Scientist: The target is a Crp/Fnr family transcriptional regulator from Burkholderiales: MPNRIIDDIDKVALLKQSWLEGYPDQVVEDAAACASLRAVEDGTLLHARGAEADGFYTIARGAVRFTRTTADGHATTIAVLDAPSCFGEISLFDGLPRSHDGHASGPTVLLFHAKTDFQRLLARHPAIYECFAKMLCLRLRTTFDLVEEAATAPLPQRLARRMLELAHIAPSAMNVATLARGREVPLTQEELGHLLGKSRQSIAKLLRQWEQNGLVKTKYGRVSIRQPQSLGRIAYPERTTVQRKAAPSMSHDTRDDKDSP

The starting nanobody is: QLQLVESGGGLVQAGGSLRLSCTASGRAYVMGWFRQGPGKEREFVARIWANGTSTYYADSVKGRFTISRDNAKNTLYLQMNSLKSEDTAVYYCAAKYPGLGLNPFRYSSWGKGTRVTVSS

Colleague: Every structure and binding outcome here is computed, with no measurement behind it.

Scientist: Numbering each chain sequentially, does the nanobody hold the target more tightly with Tyr97 to Thr and Phe105 to Asn in CDR3?

Colleague: Seemingly not; its predicted grip loosens, so the start remains our baseline. Tyr97 only grazes the target, but Phe105 nestles among target Ser18, Trp19, Pro84, Ser85, Cys86 and Met135. Polar Asn may suit that largely nonpolar patch poorly, though the variant cannot be placed reliably and either mutation could be responsible.

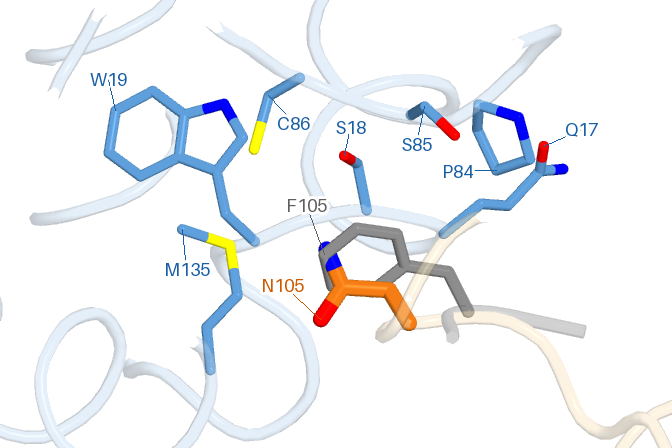
Phe105 to Asn, with the old side chain gray, the new one orange, and target residues including Trp19, Pro84 and Met135 blue. Throughout, dashed lines are the polar contacts of just the one model drawn; the text counts only contacts that most of the models share.

Scientist: Does the variant with Trp49 to Phe in CDR2, plus Gly99 to Arg and Gly101 to Leu in CDR3, lose affinity?

Colleague: No, it gains predicted affinity and becomes the baseline. Phe49 rests against target Lys134 as Trp did. Position 99 gives up a backbone hydrogen bond to target Thr142, and both new CDR3 residues brush target Glu165. The binder shifts, bringing its framework Phe44 against target Glu21 and Gly22, and its Tyr29 into a hydrogen bond with the target's Lys134 backbone. The benefit may come from this reseating.

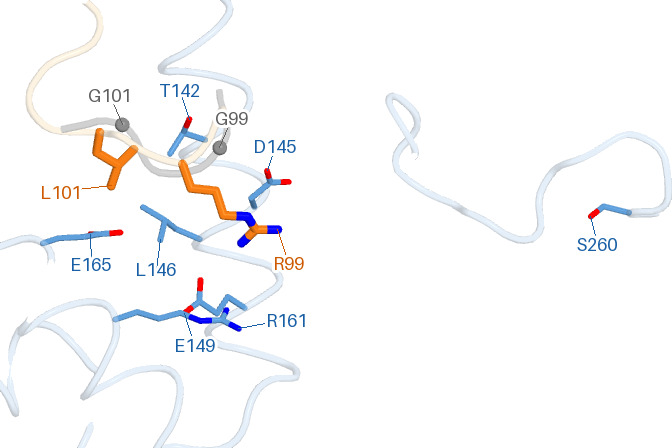
Gly99 to Arg and Gly101 to Leu, with target Thr142, Leu146 and Glu165.

Scientist: Judge Ser54 to Val in CDR2 with Asn103 to Pro in CDR3: does binding drop?

Colleague: Yes, predicted binding drops sharply. In the baseline, Ser54 hydrogen-bonds to target Lys134, and Asn103 to the side chain and backbone of target Asp82. Neither new side chain can form such bonds, and proline also constrains the loop. That is a plausible cause, but there is no dependable model of this complex.

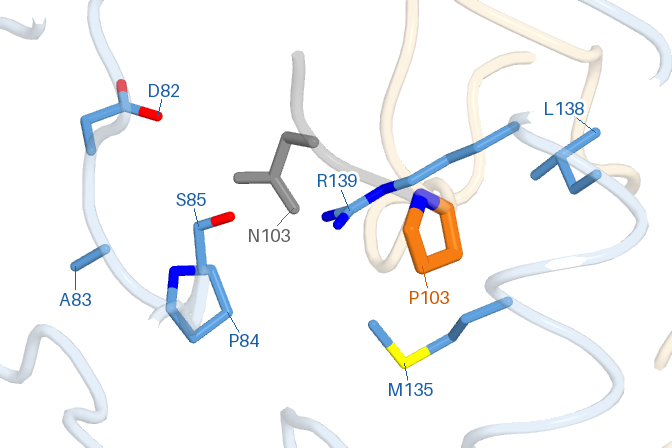
Asn103 to Pro, laid onto the earlier design's pose, with target Asp82, Ala83 and Ser85.

Scientist: Is Tyr29 to Trp, in CDR1, expected to keep, gain or lose binding?

Colleague: It is expected to keep it, and the baseline stays. Trp retains the contact with target Leu138 and lies against target Lys134 instead of hydrogen-bonding to its backbone. Binder Pro98 also loses a backbone bond to target Thr142. Broader packing may offset those losses.

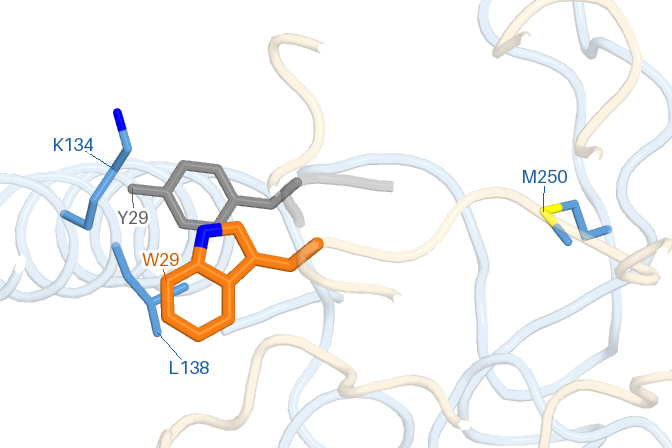
Tyr29 to Trp, with target Lys134 and Leu138.

Scientist: Rank Ala28 to Met plus Ser54 to Gln against the baseline: which binds more strongly?

Colleague: The baseline, by prediction. Position 28 in CDR1 has no lasting contact either way. The binder shifts, and Gln54 merely skims target Glu130 and Lys134, losing serine's hydrogen bond to the lysine. Gln may be too long here, although this pair does not isolate it.

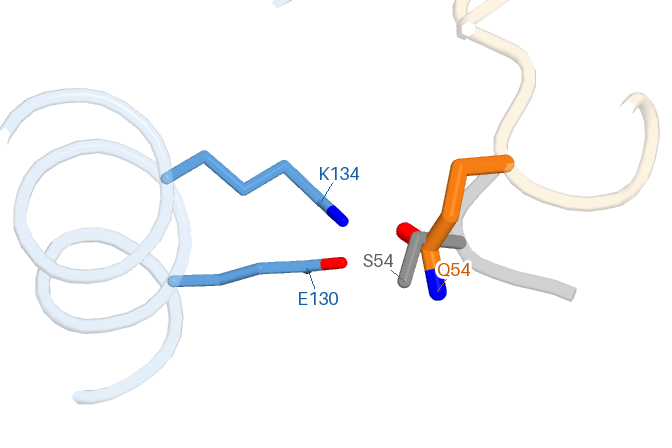
Ser54 to Gln, with target Glu130 and Lys134.

Scientist: Does the variant with Asn51 to Asp in CDR2 and Leu100 to Gly in CDR3 hold on more tightly?

Colleague: Seemingly yes; modelled binding improves, and both mutations carry forward. Asn51 hardly reaches target Lys134, whereas negatively charged Asp forms a salt bridge with it. Leu100 has no consistent partner, and in the shifted pose Gly sits lightly by target Thr142, Arg162 and Glu165. Charge pairing, a less bulky loop or both could explain the gain.

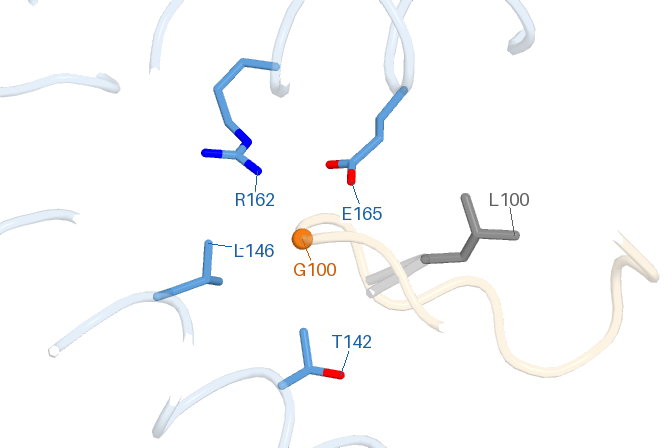
Leu100 to Gly, with the old binder laid onto the new pose beside target Thr142, Arg162 and Glu165.

Scientist: On this baseline, does Ser54 to Gln alone lose affinity?

Colleague: Yes, a great deal of predicted affinity is lost. Ser54 now hydrogen-bonds to target Glu130 and Lys134. Gln keeps the glutamate bond but only leans on the lysine, and a new contact between binder Asn103 and target Ser85 does not compensate. Polarity alone seems insufficient; serine's short reach probably matters.

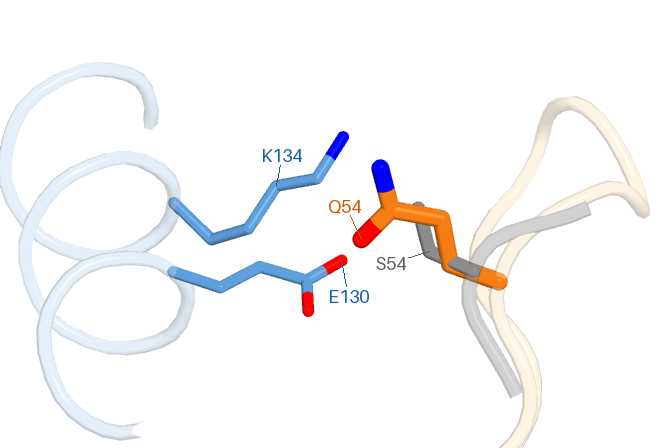
Ser54 to Gln, beside target Glu130 and Lys134.

Scientist: Judge Arg47 to Lys, at the base of CDR2: does binding drop?

Colleague: No, computed binding climbs, making this the baseline. Both residues form a salt bridge with target Glu21 and hydrogen-bond to its backbone. The pose moves, and binder Ser54 loses its bond to target Glu130, so the contacts do not explain the improvement.

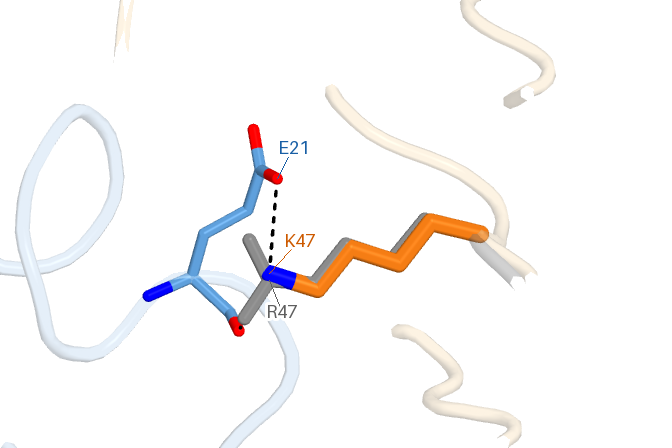
Arg47 to Lys, with target Glu21.

Scientist: Should I expect Tyr29 to Trp, Tyr97 to Glu and Phe105 to Val together to keep, gain or lose binding?

Colleague: They are predicted to keep it, leaving the baseline unchanged. As the binder shifts, Trp29 adds packing against target Lys134, while Glu97 loses tyrosine's hydrogen bond to the target's Asp257 backbone. Val105 reaches only target Ser18 and Pro84 within the patch Phe covers. A smaller nonpolar residue thus appears tolerable there, at least in this combination.

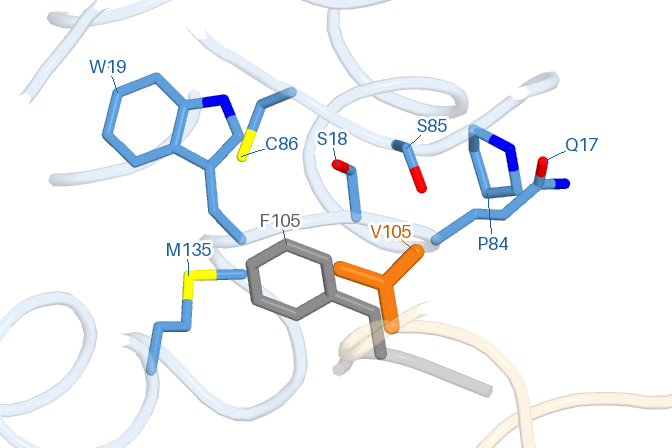
Phe105 to Val, with target Ser18, Trp19, Pro84 and Met135.

Scientist: Which binds more strongly, the baseline or the variant with Lys47 to Arg, Pro98 to Trp and Arg99 to Thr?

Colleague: The baseline, by a wide predicted margin. Arg47 keeps the salt bridge to target Glu21, and Trp98 meets target Leu138 as Pro does. Position 99 trades target Tyr236 for Glu165, the pose changes, and binder Leu101 loses its backbone hydrogen bond to that glutamate. Reversing the earlier gain at 47 probably contributes, and replacing rigid proline may reshape CDR3.

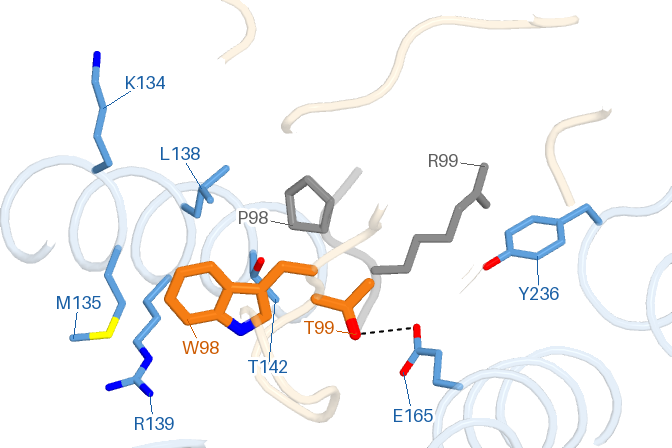
Arg99 to Thr and Pro98 to Trp, with target Leu138, Glu165 and Tyr236.

Scientist: Does Tyr29 to Met tighten the hold?

Colleague: Seemingly not; the modelled grip stays similar, so Tyr remains. Flexible, nonpolar Met still covers target Leu138 and also reaches target Arg141, while binder Leu101 loses its backbone bond to target Glu165. An aromatic ring appears unnecessary at 29.

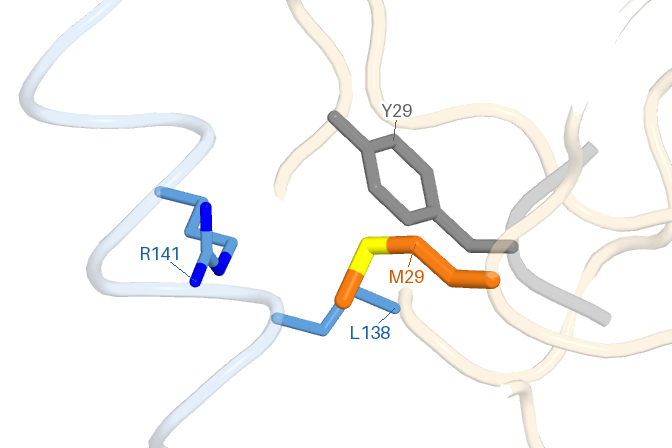
Tyr29 to Met, with target Leu138 and Arg141.

Scientist: Does Tyr56 to Ile, at the far edge of CDR2, lose affinity when combined with Tyr97 to Phe and Pro98 to Ala?

Colleague: Yes, predicted affinity falls. Tyr56 lies over target Gly22 and Tyr23 and hydrogen-bonds to target Glu130; Ile keeps only the glycine contact. Phe97, lacking a hydroxyl, loses the bond to target Asp257, while Ala98 still touches target Leu138. In the altered pose, binder Lys47 loses its bond to the target's Glu21 backbone, and binder Asp59 leaves target Asp25. The missing hydrogen bonds may be the cause, but no single mutation can be blamed.

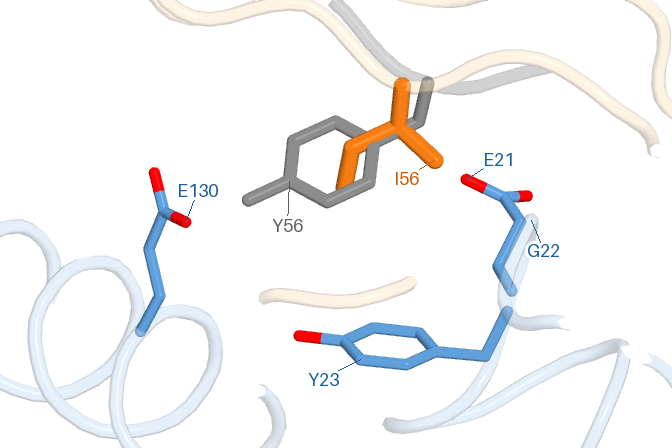
Tyr56 to Ile, with target Gly22, Tyr23 and Glu130.

Scientist: Judge Lys47 to Tyr, Tyr56 to Met and Gly100 to Gln: does binding drop?

Colleague: Yes, computed binding drops steeply. The variant's placement is too uncertain to read contacts from. Tyr47 lacks the charge that pairs with target Glu21, and Met56 lacks the hydroxyl for target Glu130. Gln might also disturb the backbone hydrogen bond that Gly100 now makes to target Glu165.

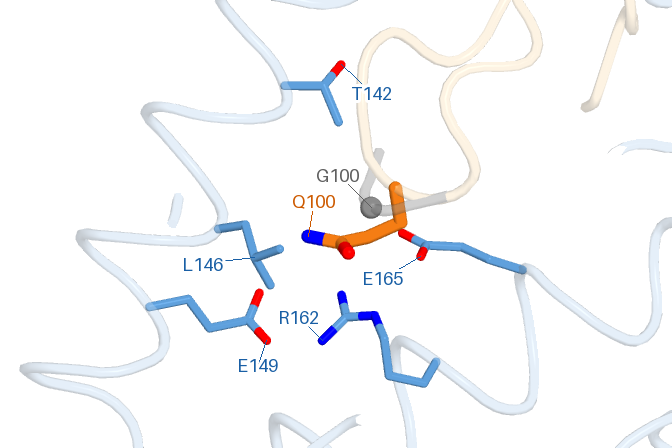
Gly100 to Gln, with target Thr142, Arg162 and Glu165.

Scientist: Is the variant with Phe49 to Leu, Tyr56 to His and Pro98 to Leu expected to keep, gain or lose binding?

Colleague: It is expected to bind more weakly. Leu49 and Leu98 preserve the contacts with target Lys134 and Leu138, respectively. His56 still covers target Gly22 and Tyr23 but misses the hydrogen bond to target Glu130. The binder moves, and its Ser54 loses the bond to target Lys134, suggesting that packing alone cannot replace this polar network.

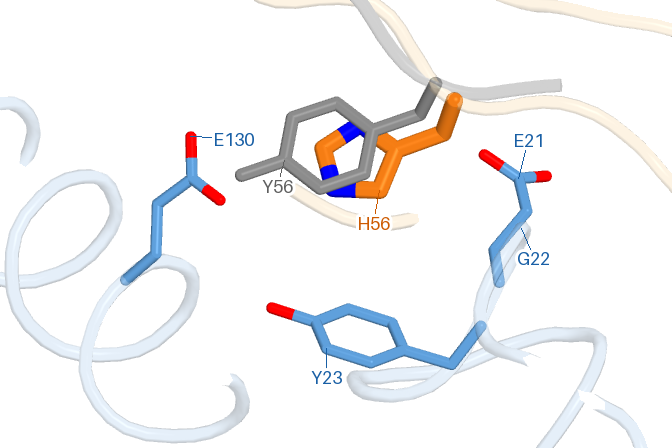
Tyr56 to His, with target Gly22, Tyr23 and Glu130.

Scientist: Which design comes out best overall?

Colleague: The one carrying Arg47 to Lys, Trp49 to Phe, Asn51 to Asp, Gly99 to Arg, Leu100 to Gly and Gly101 to Leu. It is predicted to bind far better than the start, with a confidently modelled interface.

Its sequence is: QLQLVESGGGLVQAGGSLRLSCTASGRAYVMGWFRQGPGKEREFVAKIFADGTSTYYADSVKGRFTISRDNAKNTLYLQMNSLKSEDTAVYYCAAKYPRGLLNPFRYSSWGKGTRVTVSS

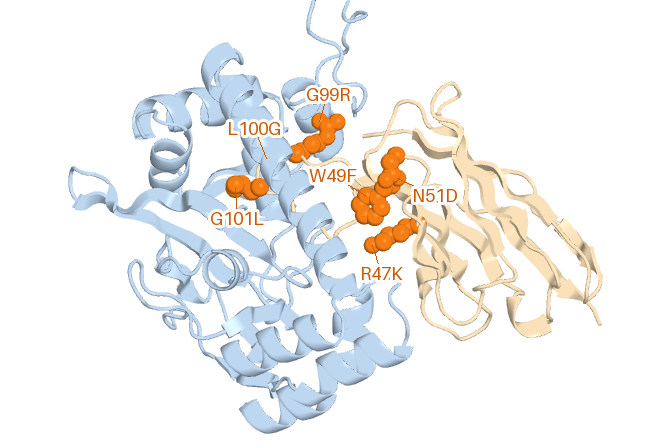
The whole final complex, with the target pale blue, the binder pale orange and side chains that differ from the start as orange spheres.

Scientist: What does this target want from a binder?

Colleague: The predictions favor complementary charges and well-placed hydroxyls around CDR2. Binder Lys47 pairs with target Glu21 and outperforms Arg. Binder Phe49, acidic Asp51 and small, polar Ser54 surround target Lys134, while binder Tyr56 links target Gly22, Tyr23 and Glu130.

In CDR3, they favor Gly100 and Leu101 making backbone bonds to target Glu165, Pro98 against target Leu138, Arg99 against target Tyr236, Asn103 and Arg106 engaging target Asp82, and a nonpolar residue at 105 beside target Ser18 and Pro84. Binder position 29 accepts Tyr, Trp or Met.

The clearest thing to avoid in the binder is Gln at 54. Losing the charge at 47 or the hydroxyl at 56, replacing Pro98, or introducing Pro103 or Asn105 also looks unfavorable, though that evidence comes only from combined mutations.